# A helical minibinder against a Bacteroidota DUF6876 protein

The target, a DUF6876 domain-containing protein from Bacteroidota: MKKPDISANEFYNHFIGTENYYRYPFGLLLTDGVKAVADEEKCYWFLDAIASYQFEEKFKNREFQVWKIERIENTKFKLSATNGNNKVLVSQDIEFSDFFFSEFTIWKEGDVLLLPSEH

The starting binder, 93 residues long: MNPYEFLGLPGVPEEAVEAAERHVRRSRELARELGLEEEYRKMRRELDEDPGLKDAFYRYMALQMYIDGEPPRAFVPILMRYKAVKRFYRAFQ

This is the structural model for those sequences.
Amino acid sequence: MKKPDISANEFYNHFIGTENYYRYPFGLLLTDGVKAVADEEKCYWFLDAIASYQFEEKFKNREFQVWKIERIENTKFKLSATNGNNKVLVSQDIEFSDFFFSEFTIWKEGDVLLLPSEH
Amino acid sequence: MNPYEFLGLPGVPEEAVEAAERHVRRSRELARELGLEEEYRKMRRELDEDPGLKDAFYRYMALQMYIDGEPPRAFVPILMRYKAVKRFYRAFQ
């Protein structure tokens, strides 16, 4: 019954830059912060989803993307992407997730996935 | 570069692919417990209908299990990865 209304970005906001880049499938690079959250929160499936959409035409030449997972209720989430101007490019229901936080935002700049706090 | 070369899928050992297949099959009971057995059945039907997609999915699962292990509540990660691989695979049809 405990459903914390805490953003993963707030919990991991001590990542204010990155010292390393880690290779991920599909030519992506992860920052220290993104890798830490993926490892600790077991959310590599979110990174896989981000990667899989990059081949769609609407993501061509999109150098900046805002990706988010948000709890709708209990174990139900929504995955979304915007172009940084609140234009929704993707909305996908996630039927069940045990992701601990209520929200997690990842930015994609070029091939790099980073936390907003790491800009 | 084609996506198989980029992902290393042709180089995935067959024993790792077999382990990934067992992991996916074992997830049926968890899917049932979560009320997602219909989603599991749909995934399995789609895999059976498309041998190329099936091969790509299990090889990608094998790679991902090497990277992040087998999480305790495996079905949702499996379903999300299936959807991602399906999207990727269809883009190269």

The site centred on a helical stretch of the target, where aromatic Y44, W45, Y53 and F55 lay alongside polar D48 and S52. Flanking it were target Y24, P25 and F26, and a loop running from E95 to D98. The binder approached mainly with helices 4 and 5.

All structures and outcomes here were predicted by computation, and none was measured. Each candidate was compared with the template, the best design up to that point.

## 1. L34E

In binder helix 2, L34 only grazed target F96. With glutamate there, the candidate ranked worse and was dropped. No reliable pose emerged, so the contacts could not explain the loss.

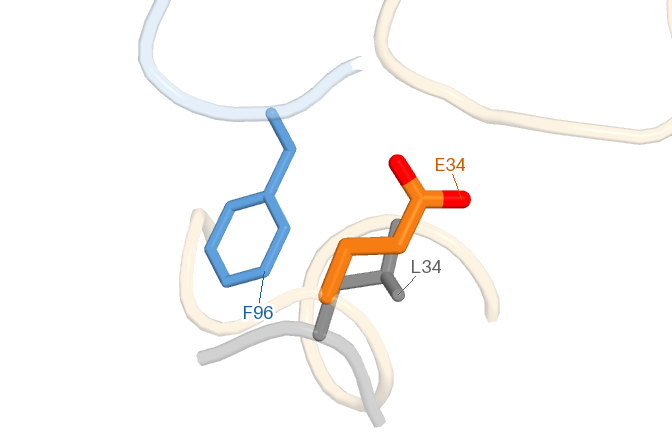
L34E near target F96, with the variant laid onto the earlier pose, the old side chain gray, the new one orange and the target blue. Each close-up shows one of several predicted models, with close polar atoms joined by dashes; only those that persist from model to model count as bonds in the text.

## 2. V76H and F88V

Both edits fell in helix 5, where V76 had rested against target F96, and F88 against target F26 and F55. The candidate ranked far better and became the template.

H76 reached along target F96, S97 and D98, hydrogen bonding to the last. V88 kept both aromatic partners and added target S52. Histidine's polar ring plausibly suited this partly aromatic, partly polar loop, although the comparison could not divide the credit between the edits.

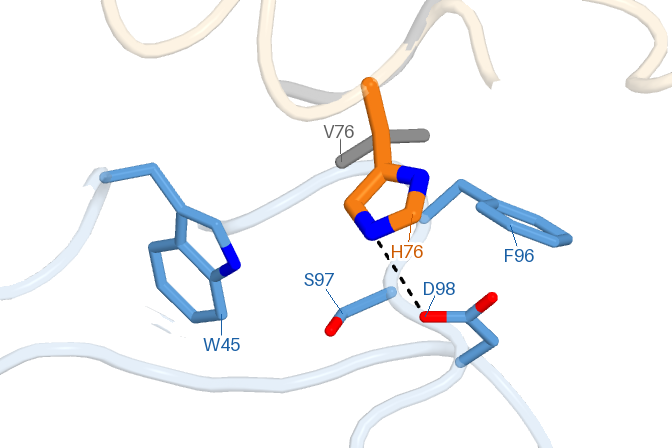
V76H beside target W45, F96, S97 and D98.

## 3. E39K and R87I

E39, in helix 3, had sat near the like charge of target E95. R87, in helix 5, had lain against target S52 and Y53, hydrogen bonding to both and to Q92. Together the edits ranked worse.

K39 found no steady partner, and I87 touched target F55 instead. Losing arginine's hydrogen bonds may have outweighed any relief from repulsion.

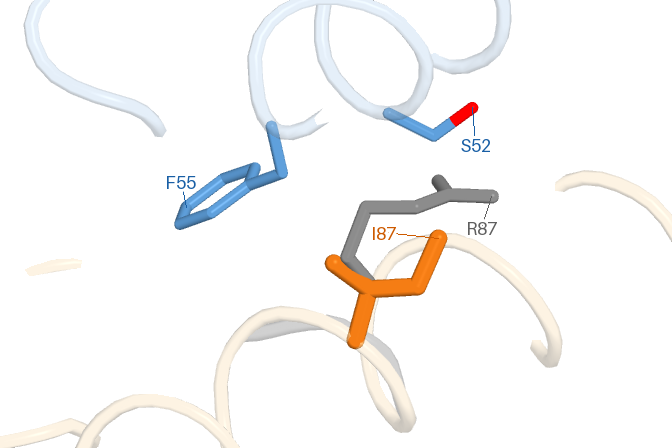
R87I with target S52 and F55, the old binder laid onto the new pose.

## 4. R87L

Leucine alone now replaced the arginine that bonded to target S52, Y53 and Q92. This candidate ranked far worse and could not be placed with confidence. The patch probably called for a long hydrogen-bond donor, a role leucine cannot fill.

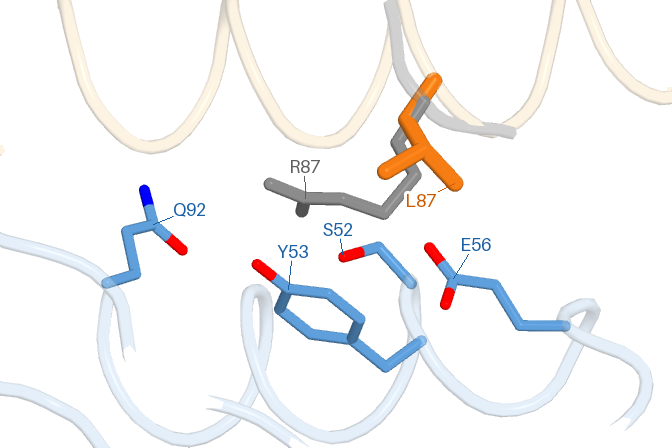
R87L among target S52, Y53, E56 and Q92.

## 5. R81L

R81, in helix 5, had formed a salt bridge with target D48. Substituting leucine left the ranking about the same, and the template stood.

L81 scarcely reached D48, while binder D68 gained a salt bridge to target K42. Either the original bridge contributed little or gains elsewhere offset its loss.

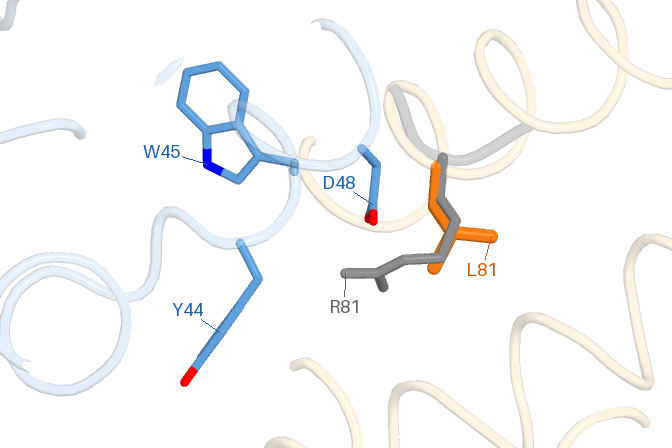
R81L facing target Y44, W45 and D48.

## 6. R81H

The same arginine, paired with target D48, was next exchanged for histidine. The candidate ranked better and was carried forward.

H81 hydrogen bonded to D48 and lay against target Y44 and W45. Elsewhere, binder F6 gained a backbone hydrogen bond with target F26, though binder H76 lost contact with target D98. A compact polar ring probably served both the acid and its aromatic neighbours, as neither arginine nor leucine had.

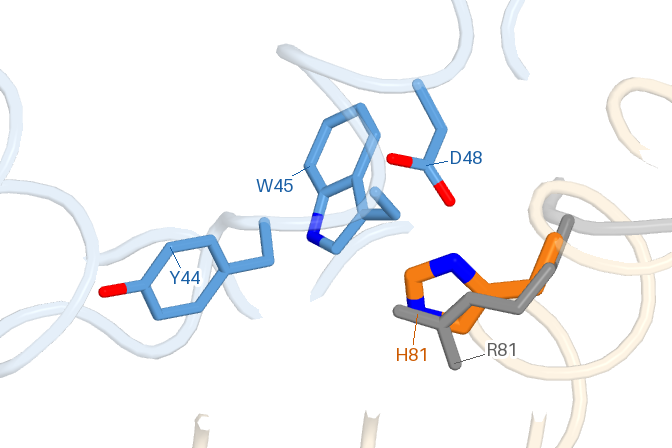
R81H facing target Y44, W45 and D48.

## 7. I67Y and H81Y

Tyrosines replaced I67 of helix 4, which had touched target Y44, and H81, which had engaged target Y44, W45 and D48. The pair ranked far worse.

Y67 made no lasting contact. Y81 still met W45 and D48, but lost Y44 and the hydrogen bond. The larger rings may have fitted poorly, though neither could be blamed individually.

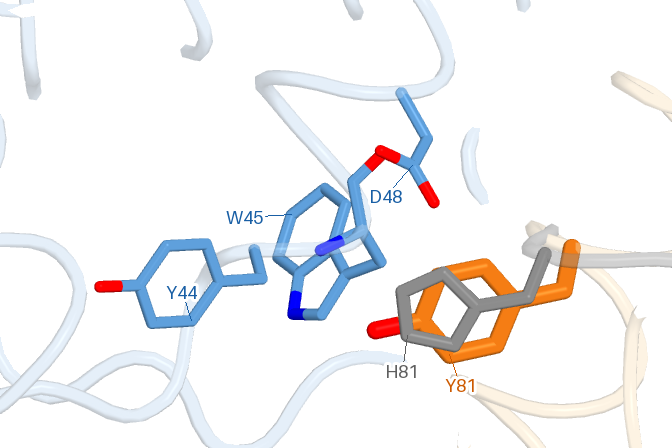
H81Y with target Y44, W45 and D48.

## 8. Q64H

In helix 4, Q64 had hydrogen bonded to target Y24. Histidine in its place ranked far worse.

H64 nevertheless kept that bond and added close contact with target Y24 and Y44, so the contacts did not account for the result. Possibly a rigid ring was harder to accommodate than a flexible amide.

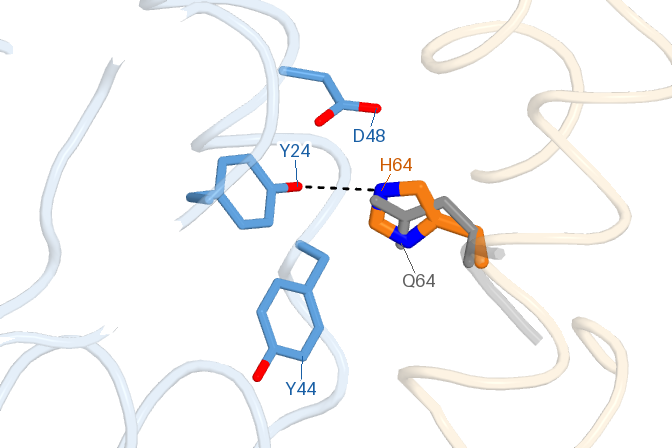
Q64H near target Y24, Y44 and D48.

## 9. D68L

D68, also in helix 4, had held target K42 through a salt bridge and a backbone hydrogen bond. The leucine candidate ranked about level with the template and was not kept.

L68 leaned on target Y24, while binder E70 came into contact with K42. A polar interaction seemed to have been traded for a nonpolar one of similar worth.

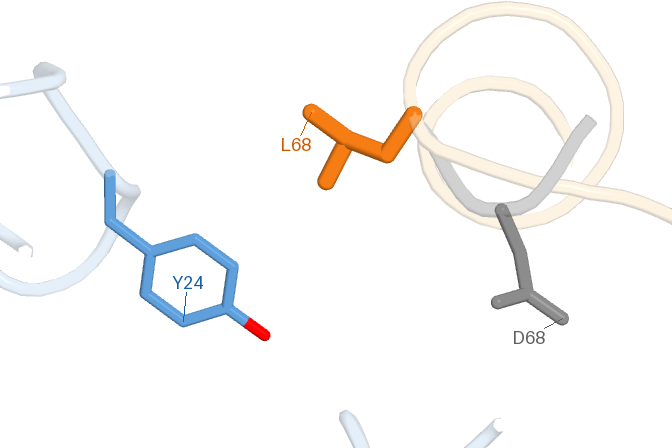
D68L beside target Y24, the old binder laid onto the new pose.

## 10. L34E

The edit of the first candidate recurred, on a template whose L34 now sat against target F96. This time it ranked better, giving a new template.

E34 kept the F96 contact, and binder H76 regained a hydrogen bond to target D98. The benefit may have been indirect, and the opposite outcomes suggested that it depended on the edits accepted in between.

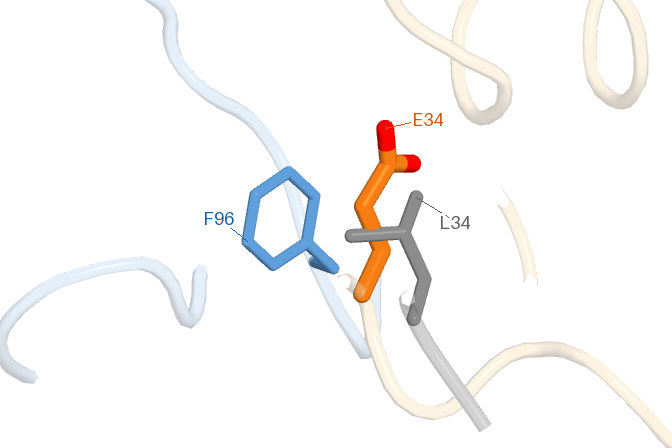
L34E beside target F96.

## 11. F6N and R87A

F6, in helix 1, had touched target F26 and F55 and shared a backbone hydrogen bond with F26. R87 had lain against target S52 and Y53, bonding to the serine. With both replaced, the candidate ranked far worse.

N6 only brushed F26, and A87 touched S52 without a hydrogen bond. Lost aromatic contact and lost polar bonding could both have contributed.

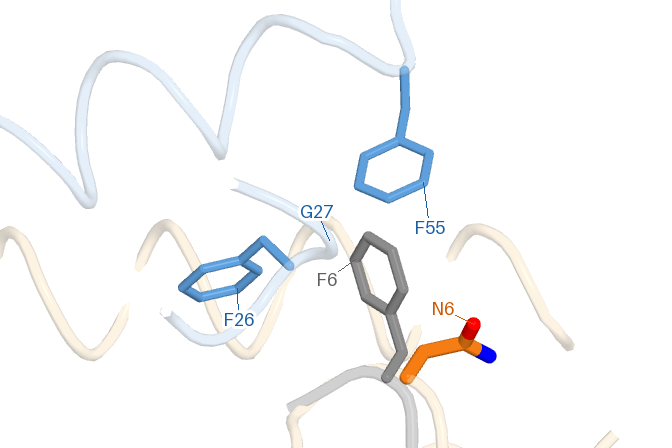
F6N near target F26, G27 and F55.

## 12. I67R

Arginine took the place of I67, which had rested on target Y44. The result ranked worse.

R67 contacted target Y24 and Y44, and the hydrogen bond to Y24 passed from binder Q64 to binder Y60. The longer, charged side chain may have disturbed an arrangement that isoleucine left intact.

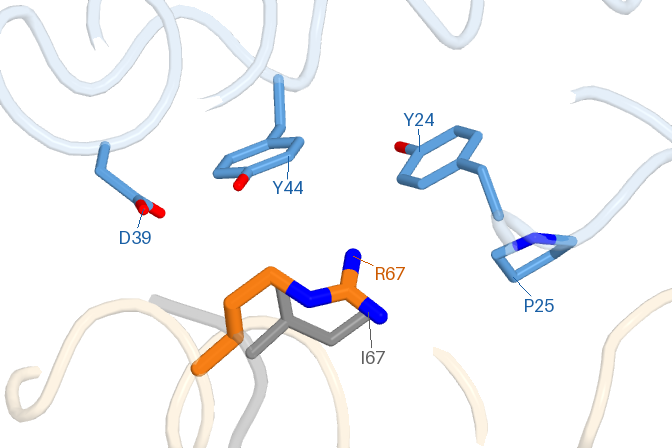
I67R among target Y24, P25, D39 and Y44.

## 13. V88E

Binder V88 had nestled against target F26 and F55. Glutamate there ranked far worse, and no dependable pose was found. The likely cost was removing water from a carboxylate beside two phenylalanines that could not balance its charge.

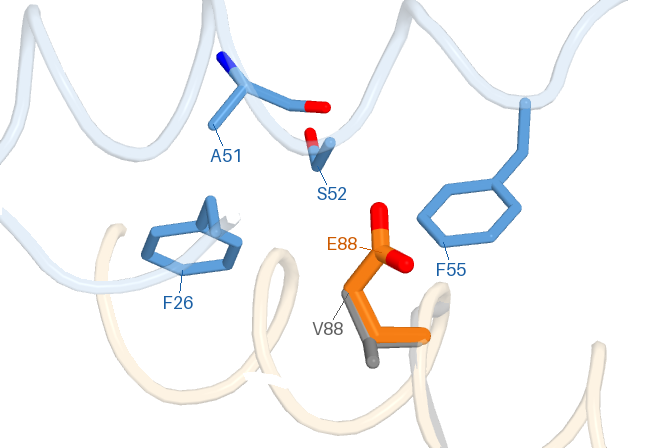
V88E with target F26, A51, S52 and F55, the variant laid onto the earlier pose.

## 14. L7F

L7, in helix 1, had also touched target F26. Phenylalanine made little difference to the ranking, so leucine stayed.

F7 kept that contact. Binder F6 lost its backbone bond to F26, while binder M80 gained contact with target I94, and such shifts may have cancelled out.

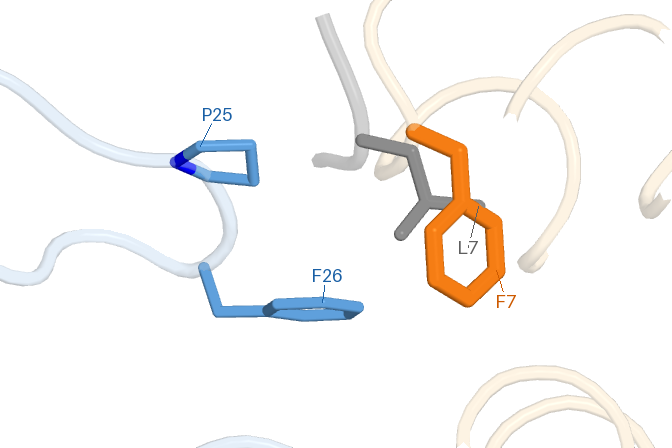
L7F beside target P25 and F26.

## 15. H76V

This edit restored the starting valine. H76 had by then lain against target W45, F96 and S97, with hydrogen bonds to S97 and D98, including the latter's backbone. The reversion ranked far worse.

V76 touched only F96, presumably because it lacked both reach and polar atoms. This isolated the value of H76 in the current template, while leaving that of F88V unresolved.

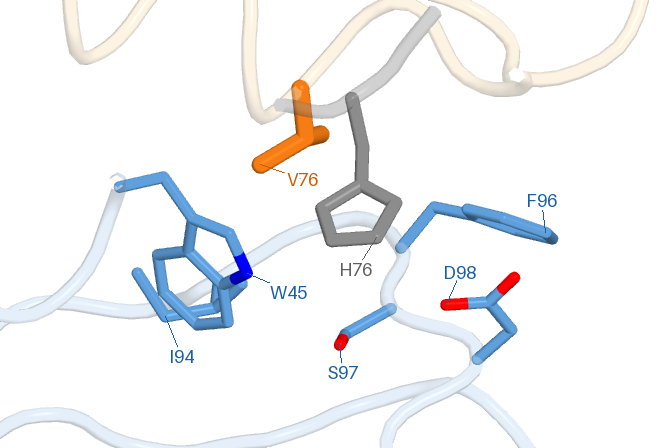
H76V with target W45, I94, F96, S97 and D98.

## 16. A84R

A84, in helix 5, had set its methyl group against target D48. The arginine candidate ranked far worse and yielded no trustworthy pose. Despite the nearby opposite charge, there was probably too little room for so long a side chain.

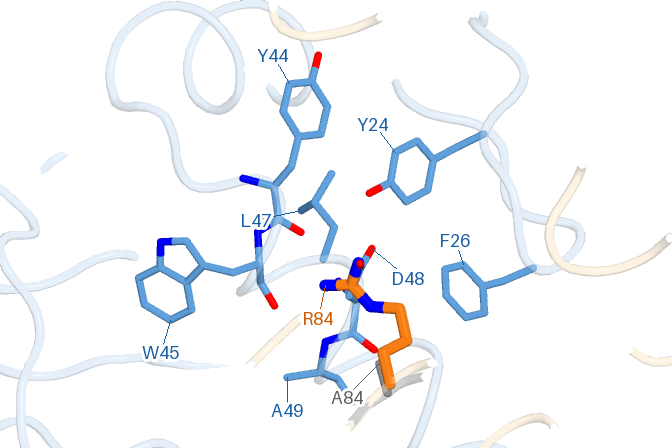
A84R near target Y44, W45, D48 and A49, the variant laid onto the earlier pose.

## What the predictions favored

Candidate 10 was the best overall. It carried L34E, V76H, R81H and F88V, had a confidently predicted interface, and ranked far better than the start.

Its sequence: MNPYEFLGLPGVPEEAVEAAERHVRRSRELAREEGLEEEYRKMRRELDEDPGLKDAFYRYMALQMYIDGEPPRAFHPILMHYKAVKRVYRAFQ

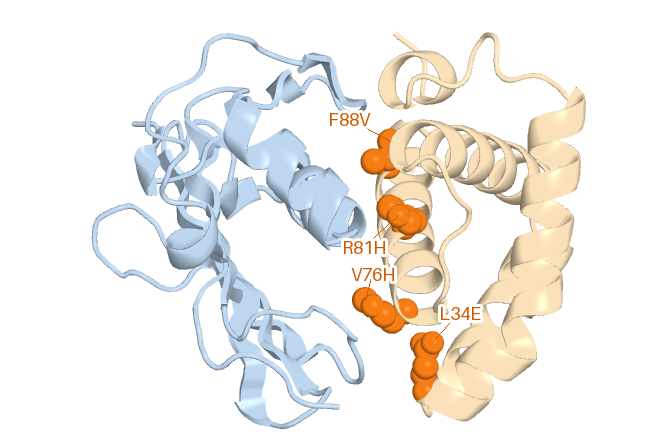
The final complex, with the target pale blue, the binder pale orange and the side chains that differ from the start as orange spheres.

Binder helix 5 carried much of the modelled interface. The predictions favored histidine at 76 for the target's F96 to D98 loop, and at 81 for target Y44, W45 and D48, both places where aromatic and polar groups met. They also favored a small residue at 84, arginine at 87 for target S52 and Y53, and a nonpolar residue at 88 for target F26 and F55.

Elsewhere on the binder, glutamine was preferred at 64 and isoleucine at 67. F6 covered the target's two phenylalanines, though it was never edited alone. Positions 7 and 68 each tolerated a hydrophobic substitute, and glutamate at 34 helped only in the later template.

The changes to avoid, as predicted, were bulk at 84, negative charge at 88, histidine at 64, arginine at 67, tyrosines together at 67 and 81, and aliphatic side chains in place of the hydrogen-bonding ones at 76 and 87.